# Mutating a nanobody against an Aureimonas MobA-like protein

The target is a MobA-like NTP transferase domain-containing protein from Aureimonas.

Target sequence: MPPEVVAVVLAAGRSSRTAPHHKLLARYDDVPQIVRIIRRLAASRLAGIVTVLGHDADRLRPLIEELPTRILVNPDHEGGLSGSVKMGFAAGMPADGVMMVPADMPLLDTADIDALIAAFLPGTVVAATDRSAMRNPVILPASMAAAVETLSGDTGARRLIRDYAPIRLVELGATASCDIDTVEAILSTGGHLPKG

Starting nanobody, numbered sequentially along the chain: EVQLLESGGGLVQPGGSLRLSCAASGFDFSIYPMSWVRQAPGKGPEWVSGIRAGGSYTYYADSVKGRFTISRDNSKNTLYLQMNSLRAEDTAVYYCARVKDWLPRGDYKYRGQGTLVTVSS

Predicted structure:
């Protein structure tokens, strides 16, 4: 039996630097980013997908309701990233590991997800890297549940893994560093925002 | 439109075997978990088996473990159920269903018309 990894798509944050547009509604080949990332995850070797929404749940939920993901809404999303990470990790159980996936990574593809899963063993951390720098996504083993509960504020999973052993690294290059926090970042990655 | 068409049912003696098929169309079959659900005459639906999109994770109700094998061929958009060592209590209409999430008993919105399996001497 291969180890079971469940992905948590982190989509609860504000998109204030792209206002009035939501970055996860940016279109790549006419497909919204939130839909693209979930479809790529669904085609992978993941055992399951949990998507954590927050500030803009009313805008995002209708686009993903028919996709194969469990949907959670973090009611306290204003309290920072840690709440969404905690909620998603708990909802991903039971599993051998939980992959934390920011929804705003437009270059992350199914092959990248499968490479991370292939490196995973129960009790290990797997982290994507860009030229030796640890990035997202990361896979946290189920045994880190207590450590995950210690997160607070804007702290994400990477704080927990800085000194963790055993850790395995998967080089993804610029893909692991690419997120879309601004209109400029959306455009430079080939995305576009519909007018209105 | 989502369409699911089951086939392969029929009359078989106890201890016999059948292989059910489900042809899927109108959606990207390769990304959805799938399940088999059965309904015996006069009873409510019973979840039988489930499979994740990649085919590596399979799940079974206790009543069928070791006798039934679920599989899929994503290149042919087809779901399968190999049923061995059939018993009278396996008599039911069998439906394939598109599952919303990864859980074995996940909710489903779409199923086919079903195929009747009768196990009788």
């Amino acid at each position: 039996m291969p180890p079971e990894v469940v992905a948590v798509v982190l989509a609860a944050g504000r998109s204030s630097r792209t206002a009035p547009h939501h970055k996860l509604l940016a279109r790549y080949d006419d497909v919204p980013q939130i839909v693209r990332i979930i479809r790529r995850l669904a085609a992978s070797r993941l055992a399951g997908i949990v998507t954590v929404l927050g500030h803009d749940a009313d805008r995002l939920r209708p686009l993903i309701e028919e996709l194969p993901t469990r949907i959670l809404v973090n009611p306290d999303h204003e309290g920072g990233l840690s709440g969404s990470v905690k909620m998603g990790f708990a909802a991903g159980m039971p599993a051998d590991g939980v992959m934390m996936v920011p929804a705003d990574m437009p270059l992350l593809d199914t092959a990248d997800i499968d490479a991370l899963i292939a490196a995973f063993l129960p009790g290990t951390v797997v982290a994507a890297t860009d030229r030796s720098a640890m990035r997202n996504p990361v896979i946290l083993p189920a045994s880190m549940a207590a450590a995950v509960e210690t997160l607070s504020g804007d702290t994400g999973a990477r704080r927990l893994i800085r000194d963790y052993a055993p850790i395995r690294l998967v080089e993804l290059g610029a893909t692991a560093s690419c997120d879309i926090d601004t209109v400029e970042a959306i455009l430079s990655t080939g995305g576009h925002l519909p007018k209105g | 439109e989502v369409q699911l068409l089951e086939s392969g049912g029929g009359l078989v003696q106890p201890g016999g075997s059948l292989r059910l098929s489900c042809a899927a169309s109108g959606f990207d079959f390769s990304i959805y978990p799938m399940s088999w659900v059965r309904q015996a005459p006069g009873k409510g639906p019973e979840w039988v088996s489930g499979i994740r999109a990649g085919g590596s994770y399979t799940y079974y109700a206790d009543s069928v473990k070791g006798r039934f094998t679920i599989s899929r061929d994503n290149s042919k958009n087809t779901l399968y159920l190999q049923m061995n060592s059939l018993r009278a209590e396996d008599t039911a209409v069998y439906y394939c269903a598109r599952v919303k999430d990864w859980l074995p008993r996940g909710d489903y919105k779409y199923r086919g018309q079903g195929t009747l399996v009768t196990v009788s001497s």

All structures and binding changes here are computed predictions, not measurements.

## 1. Ile31Leu, Arg52Asn, Tyr108Phe

Ile31 (CDR1) rests on target Ala42 and Ala43, Arg52 (CDR2) lies against target Ala47, and Tyr108 (CDR3) has no stable partner. This variant of the starting nanobody is a weaker predicted binder and is dropped. It cannot be placed reliably on the target, so contacts offer no explanation.

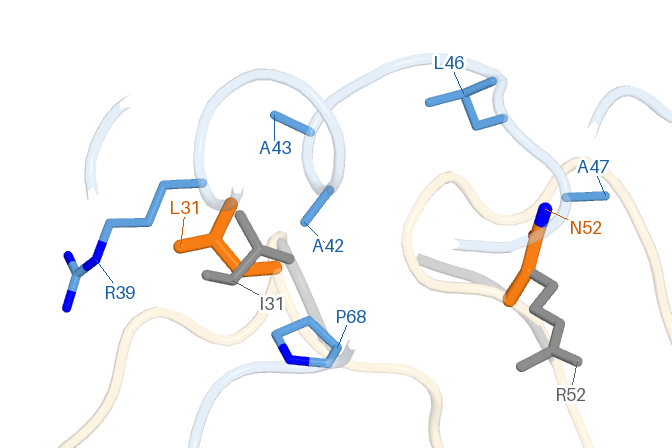
Arg52Asn and Ile31Leu, overlaid on the earlier pose near target Ala42, Ala43 and Ala47, with old side chains gray, new ones orange and target residues blue. These views use one predicted model apiece and draw its polar contacts as dashes; the text follows the consensus of the predictions, so the two can differ.

## 2. Ile31Leu, Tyr32Trp, Tyr57His

In CDR1, Ile31 touches target Ala42 and Ala43, while Tyr32 covers target Leu67 and Pro68 and hydrogen-bonds to the Glu66 backbone. Tyr57 (CDR2) meets target Pro2 and Arg45. Together, the mutations improve predicted binding, and this candidate becomes the parent.

Leu31 keeps the alanines, Trp32 spans target Glu66 to Pro68, and His57 moves to target Glu4. CDR3 gains contacts with target Thr69, Arg70 and Pro94, although its Lys109 loses a salt bridge. Broader CDR3 engagement may explain the gain.

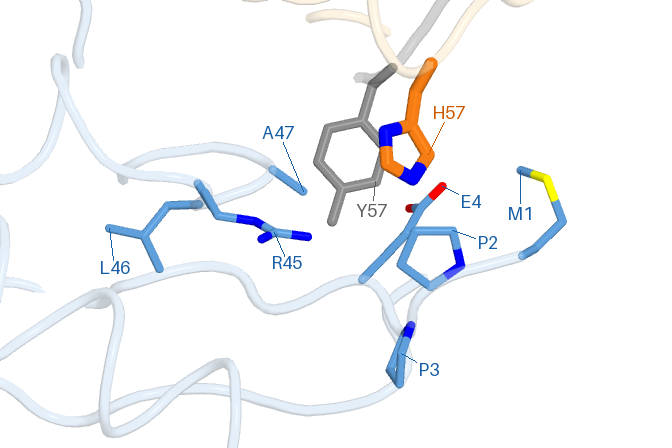
Tyr57His near target Pro2, Glu4 and Arg45.

## 3. Trp32Asn, Arg52Tyr, Lys100Trp

Trp32 covers target Glu66 to Pro68, Arg52 pairs with target Glu4 and bonds to the Ala47 backbone, and Lys100 (CDR3) reaches target Glu65 and Thr69. In the model, this candidate performs far worse than the parent, which stays. No dependable pose emerges, leaving the cause open.

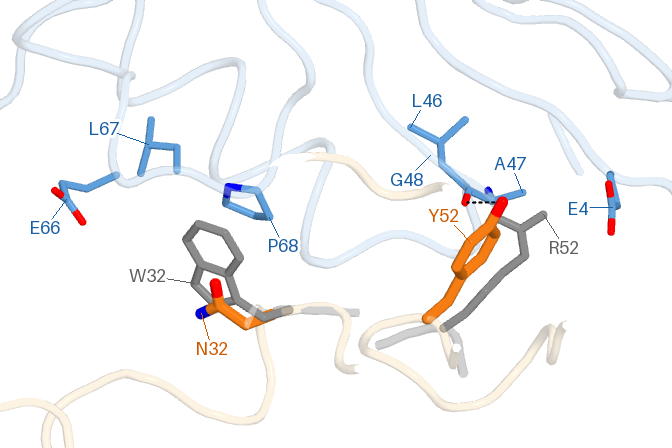
Arg52Tyr and Trp32Asn near target Glu4, Ala47 and Pro68.

## 4. Arg52Asn

Arg52 forms a salt bridge with target Glu4 and a hydrogen bond with the Ala47 backbone. The binder with Arg52Asn is predicted to outbind the parent by a wide margin and replaces it.

Asn52 stays against target Ala47 but bonds to the Leu46 backbone. A short amide probably fits this loop better than a long arginine. Candidate 1 carries the same mutation, so its companions or background evidently matter.

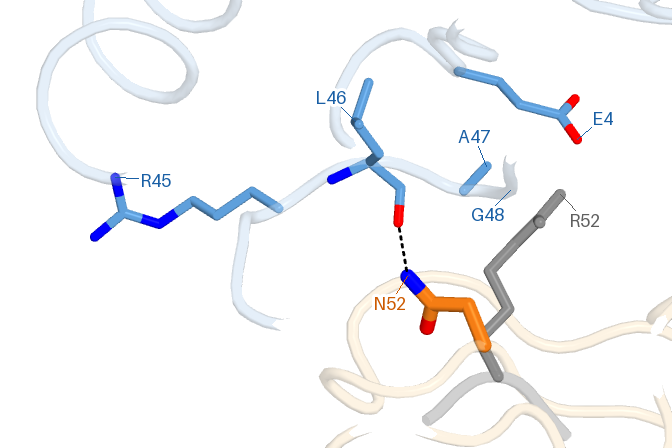
Arg52Asn near target Glu4, Leu46 and Ala47.

## 5. His57Val, Asp101Glu, Leu103Tyr

His57 bonds to the backbone of target Pro2 and Pro3 and touches Glu4 and Ala47. In CDR3, Asp101 pairs with target Arg70, and Leu103 sits on target Pro94. This candidate is expected to bind far less avidly than the parent and is discarded.

Glu101 and Tyr103 keep those partners, but Val57 only grazes target Arg45, and Leu31 and Asn52 lose their packing. Removing histidine's polar ring is a plausible cause, though not tested alone.

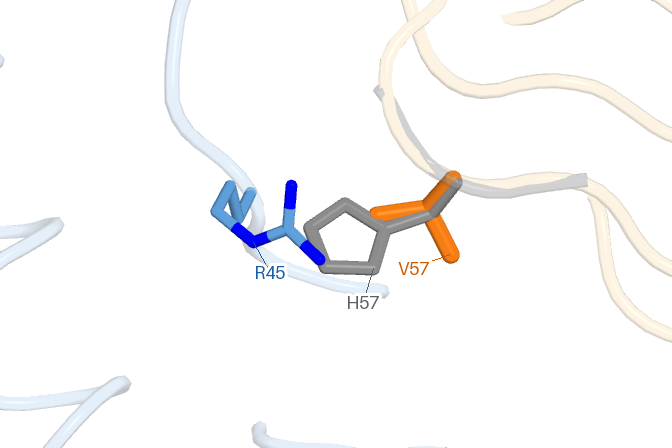
His57Val near target Arg45, with the old binder overlaid on the new pose.

## 6. Trp32Phe, Ser56Thr, Val99Thr

Trp32 lies across target Glu66 to Pro68, Ser56 (CDR2) brushes target Met1, Pro2 and Arg45, and Val99 (CDR3) makes no lasting contact. This variant of the parent is a stronger predicted binder, and all three mutations carry forward.

Phe32 covers the same stretch, and the threonines add little directly. Trp102 gains target Val50 and Gly92, while Lys109 regains its salt bridge to target Glu66. The combination may let CDR3 settle more closely.

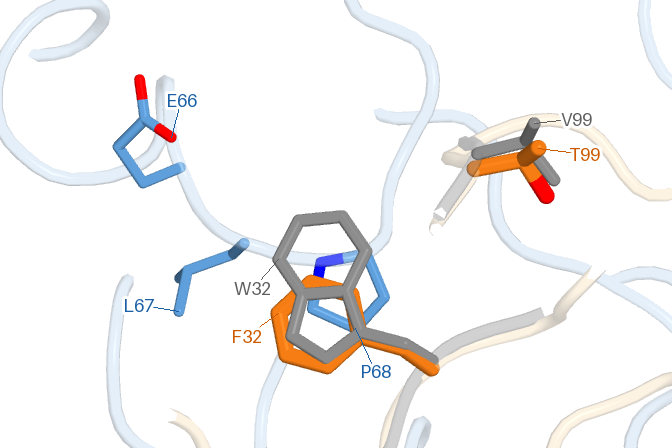
Trp32Phe and Val99Thr with target Glu66, Leu67 and Pro68.

## 7. Leu31Arg, Asn52Thr, Tyr110Ser

Leu31 contacts target Ala42 and Ala43, Asn52 bonds to the target's Leu46 backbone, and Tyr110 (CDR3) bonds to and leans on target Glu66. This set greatly worsens computed binding, so the parent stays.

Arg31 still reaches the alanines, but Thr52 lacks the backbone bond and Ser110 loses contact. Threonine and serine are probably too short to reach their predecessors' hydrogen-bond partners.

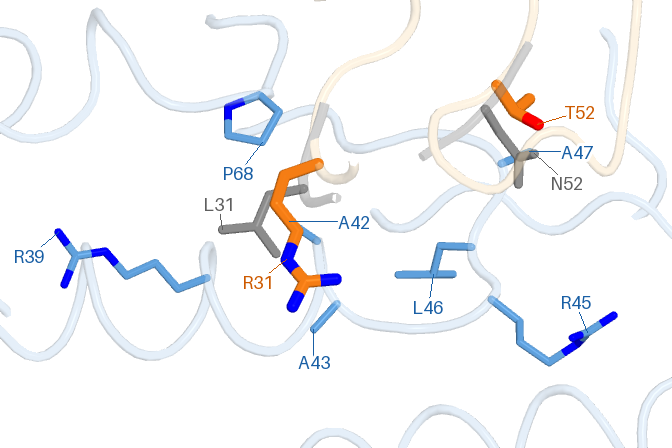
Leu31Arg and Asn52Thr near target Ala42, Ala43 and Leu46.

## 8. Gly54Ser

Gly54 (CDR2) has no consistent contact. Against the target, Gly54Ser is predicted to perform better than the parent, and it is kept.

Ser54 skims target Ser44 and Arg45, and binder Asp28 gains a salt bridge with target Arg39. With so little direct contact, the benefit may be indirect, perhaps because serine restricts the backbone more than glycine.

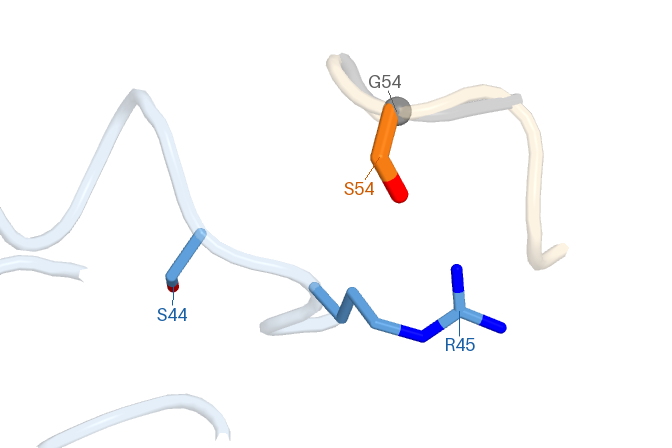
Gly54Ser beside target Ser44 and Arg45.

## 9. Phe32Trp, Leu103Phe, Arg105Asp

Phe32 rests on target Leu67 and Pro68, and Leu103 on target Pro94. Arg105 (CDR3) bonds to the target's Met93 backbone, close to its similarly charged Arg70. The mutated binder underperforms the parent in the model and is dropped.

Trp32 keeps its patch, but Phe103 and Asp105 disengage, and Asp28 and Lys100 lose salt bridges. Those losses seem to outweigh any relief from charge repulsion.

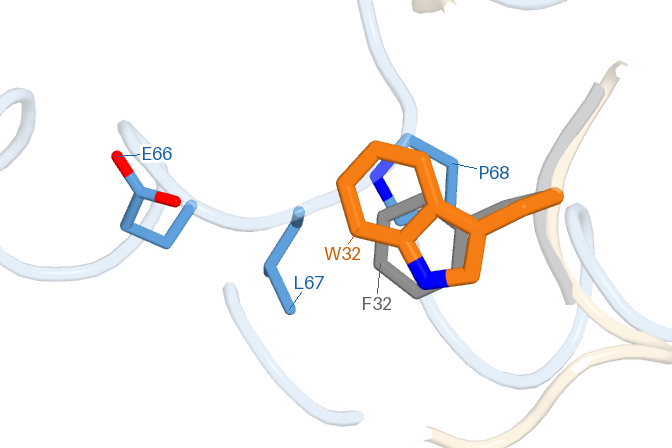
Phe32Trp beside target Glu66, Leu67 and Pro68.

## 10. Asn52Met, Arg98Leu, Arg105Lys

Asn52 and Arg105 bond to the target backbone at Leu46 and Met93, respectively, while Arg98 (CDR3) pairs with target Glu66. This candidate is expected to bind less avidly than the parent, which stays.

Met52 keeps target Ala47 without the hydrogen bond, and Leu98 and Lys105 find no stable partners. New contacts from Ser54 and Thr56 apparently cannot repay the lost polar interactions.

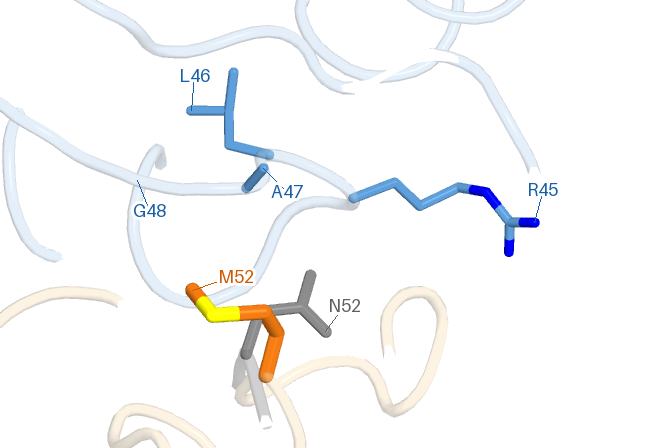
Asn52Met beside target Leu46 and Ala47.

## 11. Leu31Ile, Phe32Tyr, Arg105Pro

Leu31 touches target Arg39, Ala42 and Ala43, Phe32 covers target Leu67 and Pro68, and Arg105 bonds to target Met93. This variant is predicted to be about as effective as the parent and is not adopted.

Ile31 and Tyr32 preserve the packing, Tyr32 adds a bond to the target's Glu66 backbone, and Pro105 loses contact. Arg105 therefore looks dispensable, at least in this combination.

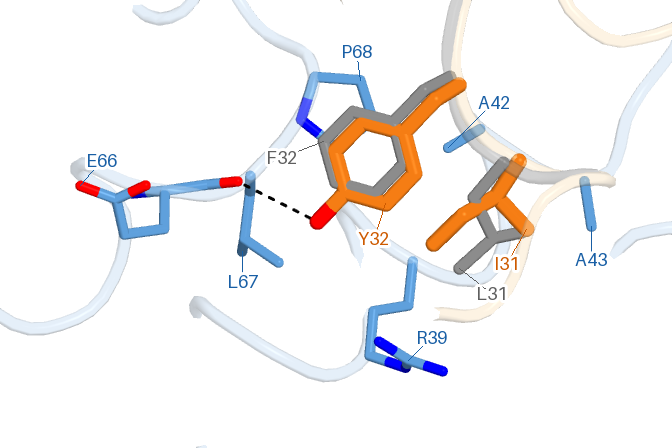
Leu31Ile and Phe32Tyr near target Ala42, Glu66 and Pro68.

## 12. Leu31Asn

Leu31 lies on the target helix at Arg39, Ala42 and Ala43. Leu31Asn sharply worsens modelled binding and is rejected.

Asn31 only brushes this surface, and the Asp28 and Lys100 salt bridges disappear. Asparagine is close to leucine in size, so polarity is the likely problem: alanine methyl groups offer an amide nothing to replace its bonds to water.

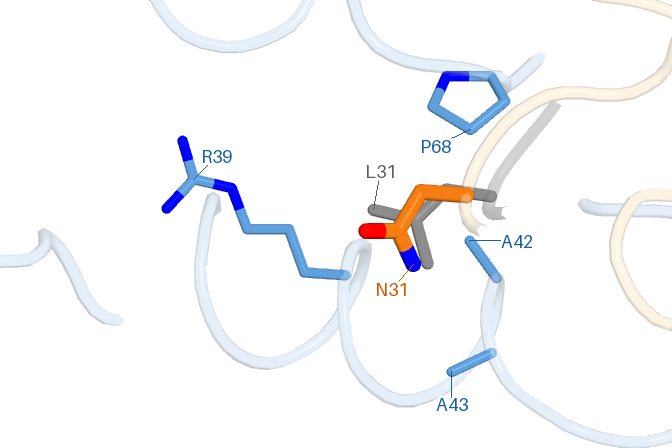
Leu31Asn near target Arg39, Ala42 and Ala43.

## 13. Phe32Tyr

Phe32 sits against target Leu67 and Pro68. In the prediction, Phe32Tyr performs on par with the parent, which is retained.

Tyr32 keeps the packing and bonds to the target's Glu66 backbone, while Arg105 loses its backbone bond. The ring seems to matter more than the hydroxyl.

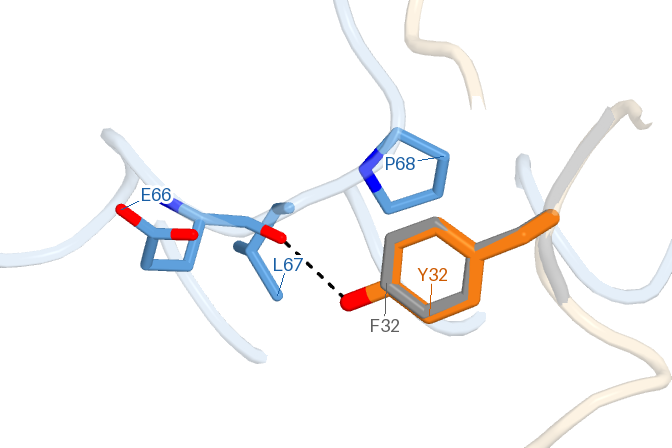
Phe32Tyr beside target Glu66, Leu67 and Pro68.

## 14. Leu31Ile

Leu31 covers target Arg39, Ala42 and Ala43. The binder with Leu31Ile roughly matches the parent in computed binding, so leucine stays.

Ile31 holds the same patch and also reaches target Pro68. Set beside Leu31Asn, this suggests that hydrophobicity matters more here than branching.

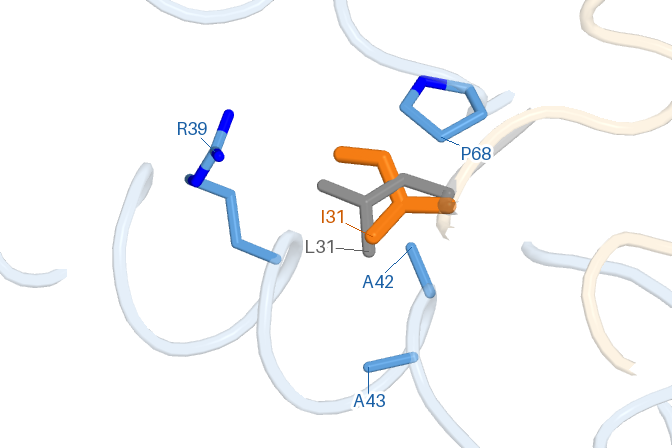
Leu31Ile near target Arg39, Ala42, Ala43 and Pro68.

## 15. Asp101Arg

Asp101 lies against target Arg70 in a salt bridge. The Asp101Arg variant is expected to bind far less avidly than the parent and is discarded.

Arg101 puts a positive charge beside that arginine, probably turning attraction into repulsion. Asp28 and Lys100 also lose their salt bridges, and Trp102 loses target Val50.

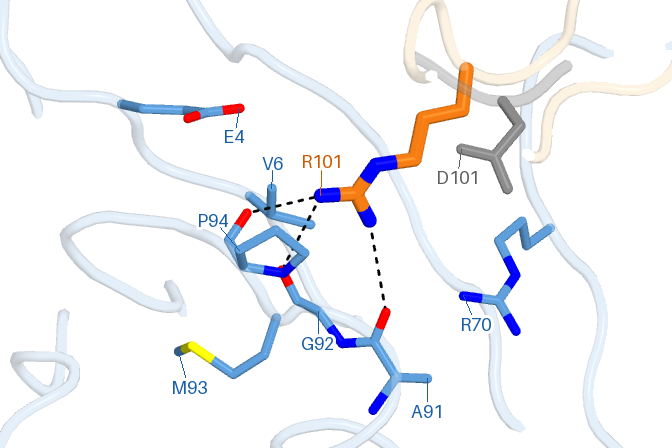
Asp101Arg near target Arg70, Gly92 and Pro94.

## 16. Ala53Ile, Thr56Trp, Arg98His

In CDR2, Ala53 grazes target Ala42, and Thr56 skims target Met1, Pro2 and Arg45. Arg98 pairs with target Glu66. This variant of the parent is a far weaker predicted binder and is dropped.

Its placement is too uncertain to read contacts from. Crowding in CDR2 and loss of the salt bridge are both possible causes.

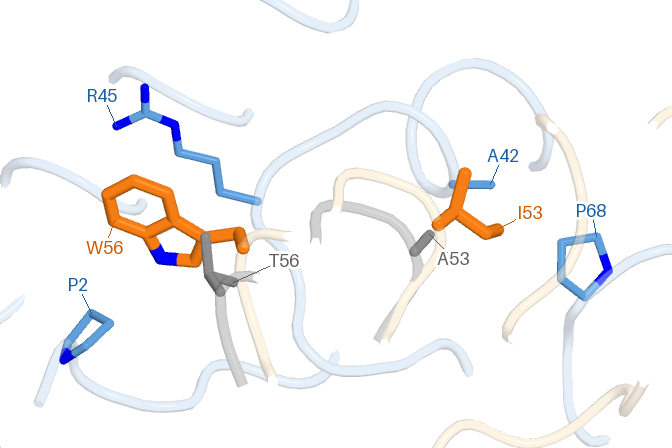
Thr56Trp and Ala53Ile near target Pro2, Ala42 and Arg45.

## 17. Tyr59Leu

Tyr59 (CDR2) leans on and hydrogen-bonds to target Glu4. Tyr59Leu worsens predicted binding, so the parent stays.

Leu59 makes no lasting contact, probably because it lacks tyrosine's reach and hydroxyl. Trp102 also trades target Val6 and Gly48 for contact with Glu4 and a bond to the Ala47 backbone.

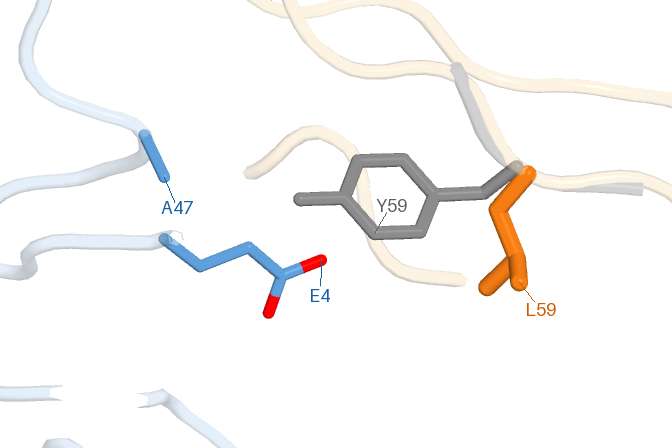
Tyr59Leu near target Glu4 and Ala47.

## What this target wants from a binder

The best design is candidate 8, predicted to bind far better than the start, with a confidently modelled interface. It carries Ile31Leu, Tyr32Phe, Arg52Asn, Gly54Ser, Ser56Thr, Tyr57His and Val99Thr.

Final sequence: EVQLLESGGGLVQPGGSLRLSCAASGFDFSLFPMSWVRQAPGKGPEWVSGINASGTHTYYADSVKGRFTISRDNSKNTLYLQMNSLRAEDTAVYYCARTKDWLPRGDYKYRGQGTLVTVSS

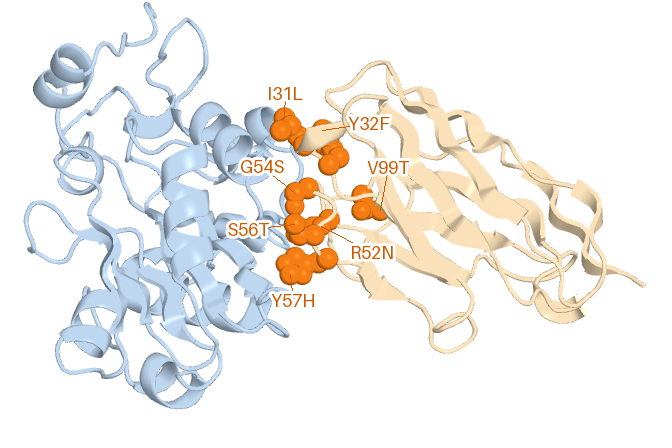
The final complex, with the target pale blue, the binder pale orange and side chains that differ from the start as orange spheres.

In CDR1, the predictions favor leucine or isoleucine at 31 against the target's Ala42 and Ala43, and phenylalanine or tyrosine at 32 over its Leu67 and Pro68.

In CDR2, they favor polar side chains of suitable length: Asn52 for the target's Leu46 backbone, serine over glycine at 54, and His57 and Tyr59 around target Glu4. Support for His57 comes only from combined mutations.

In CDR3, they favor complementary charges, with Asp101 facing target Arg70, Lys100 facing target Glu65, and Arg98 and Lys109 joining Tyr110 around target Glu66. Trp102, never itself mutated, and Leu103 supply nonpolar packing around target Val6, Val50 and Pro94.

The predictions argue against asparagine at binder position 31, a positive charge at 101 and leucine at 59. Less directly, they disfavor added bulk at 52, 53 and 56, and removing the side chains that hold target Glu66.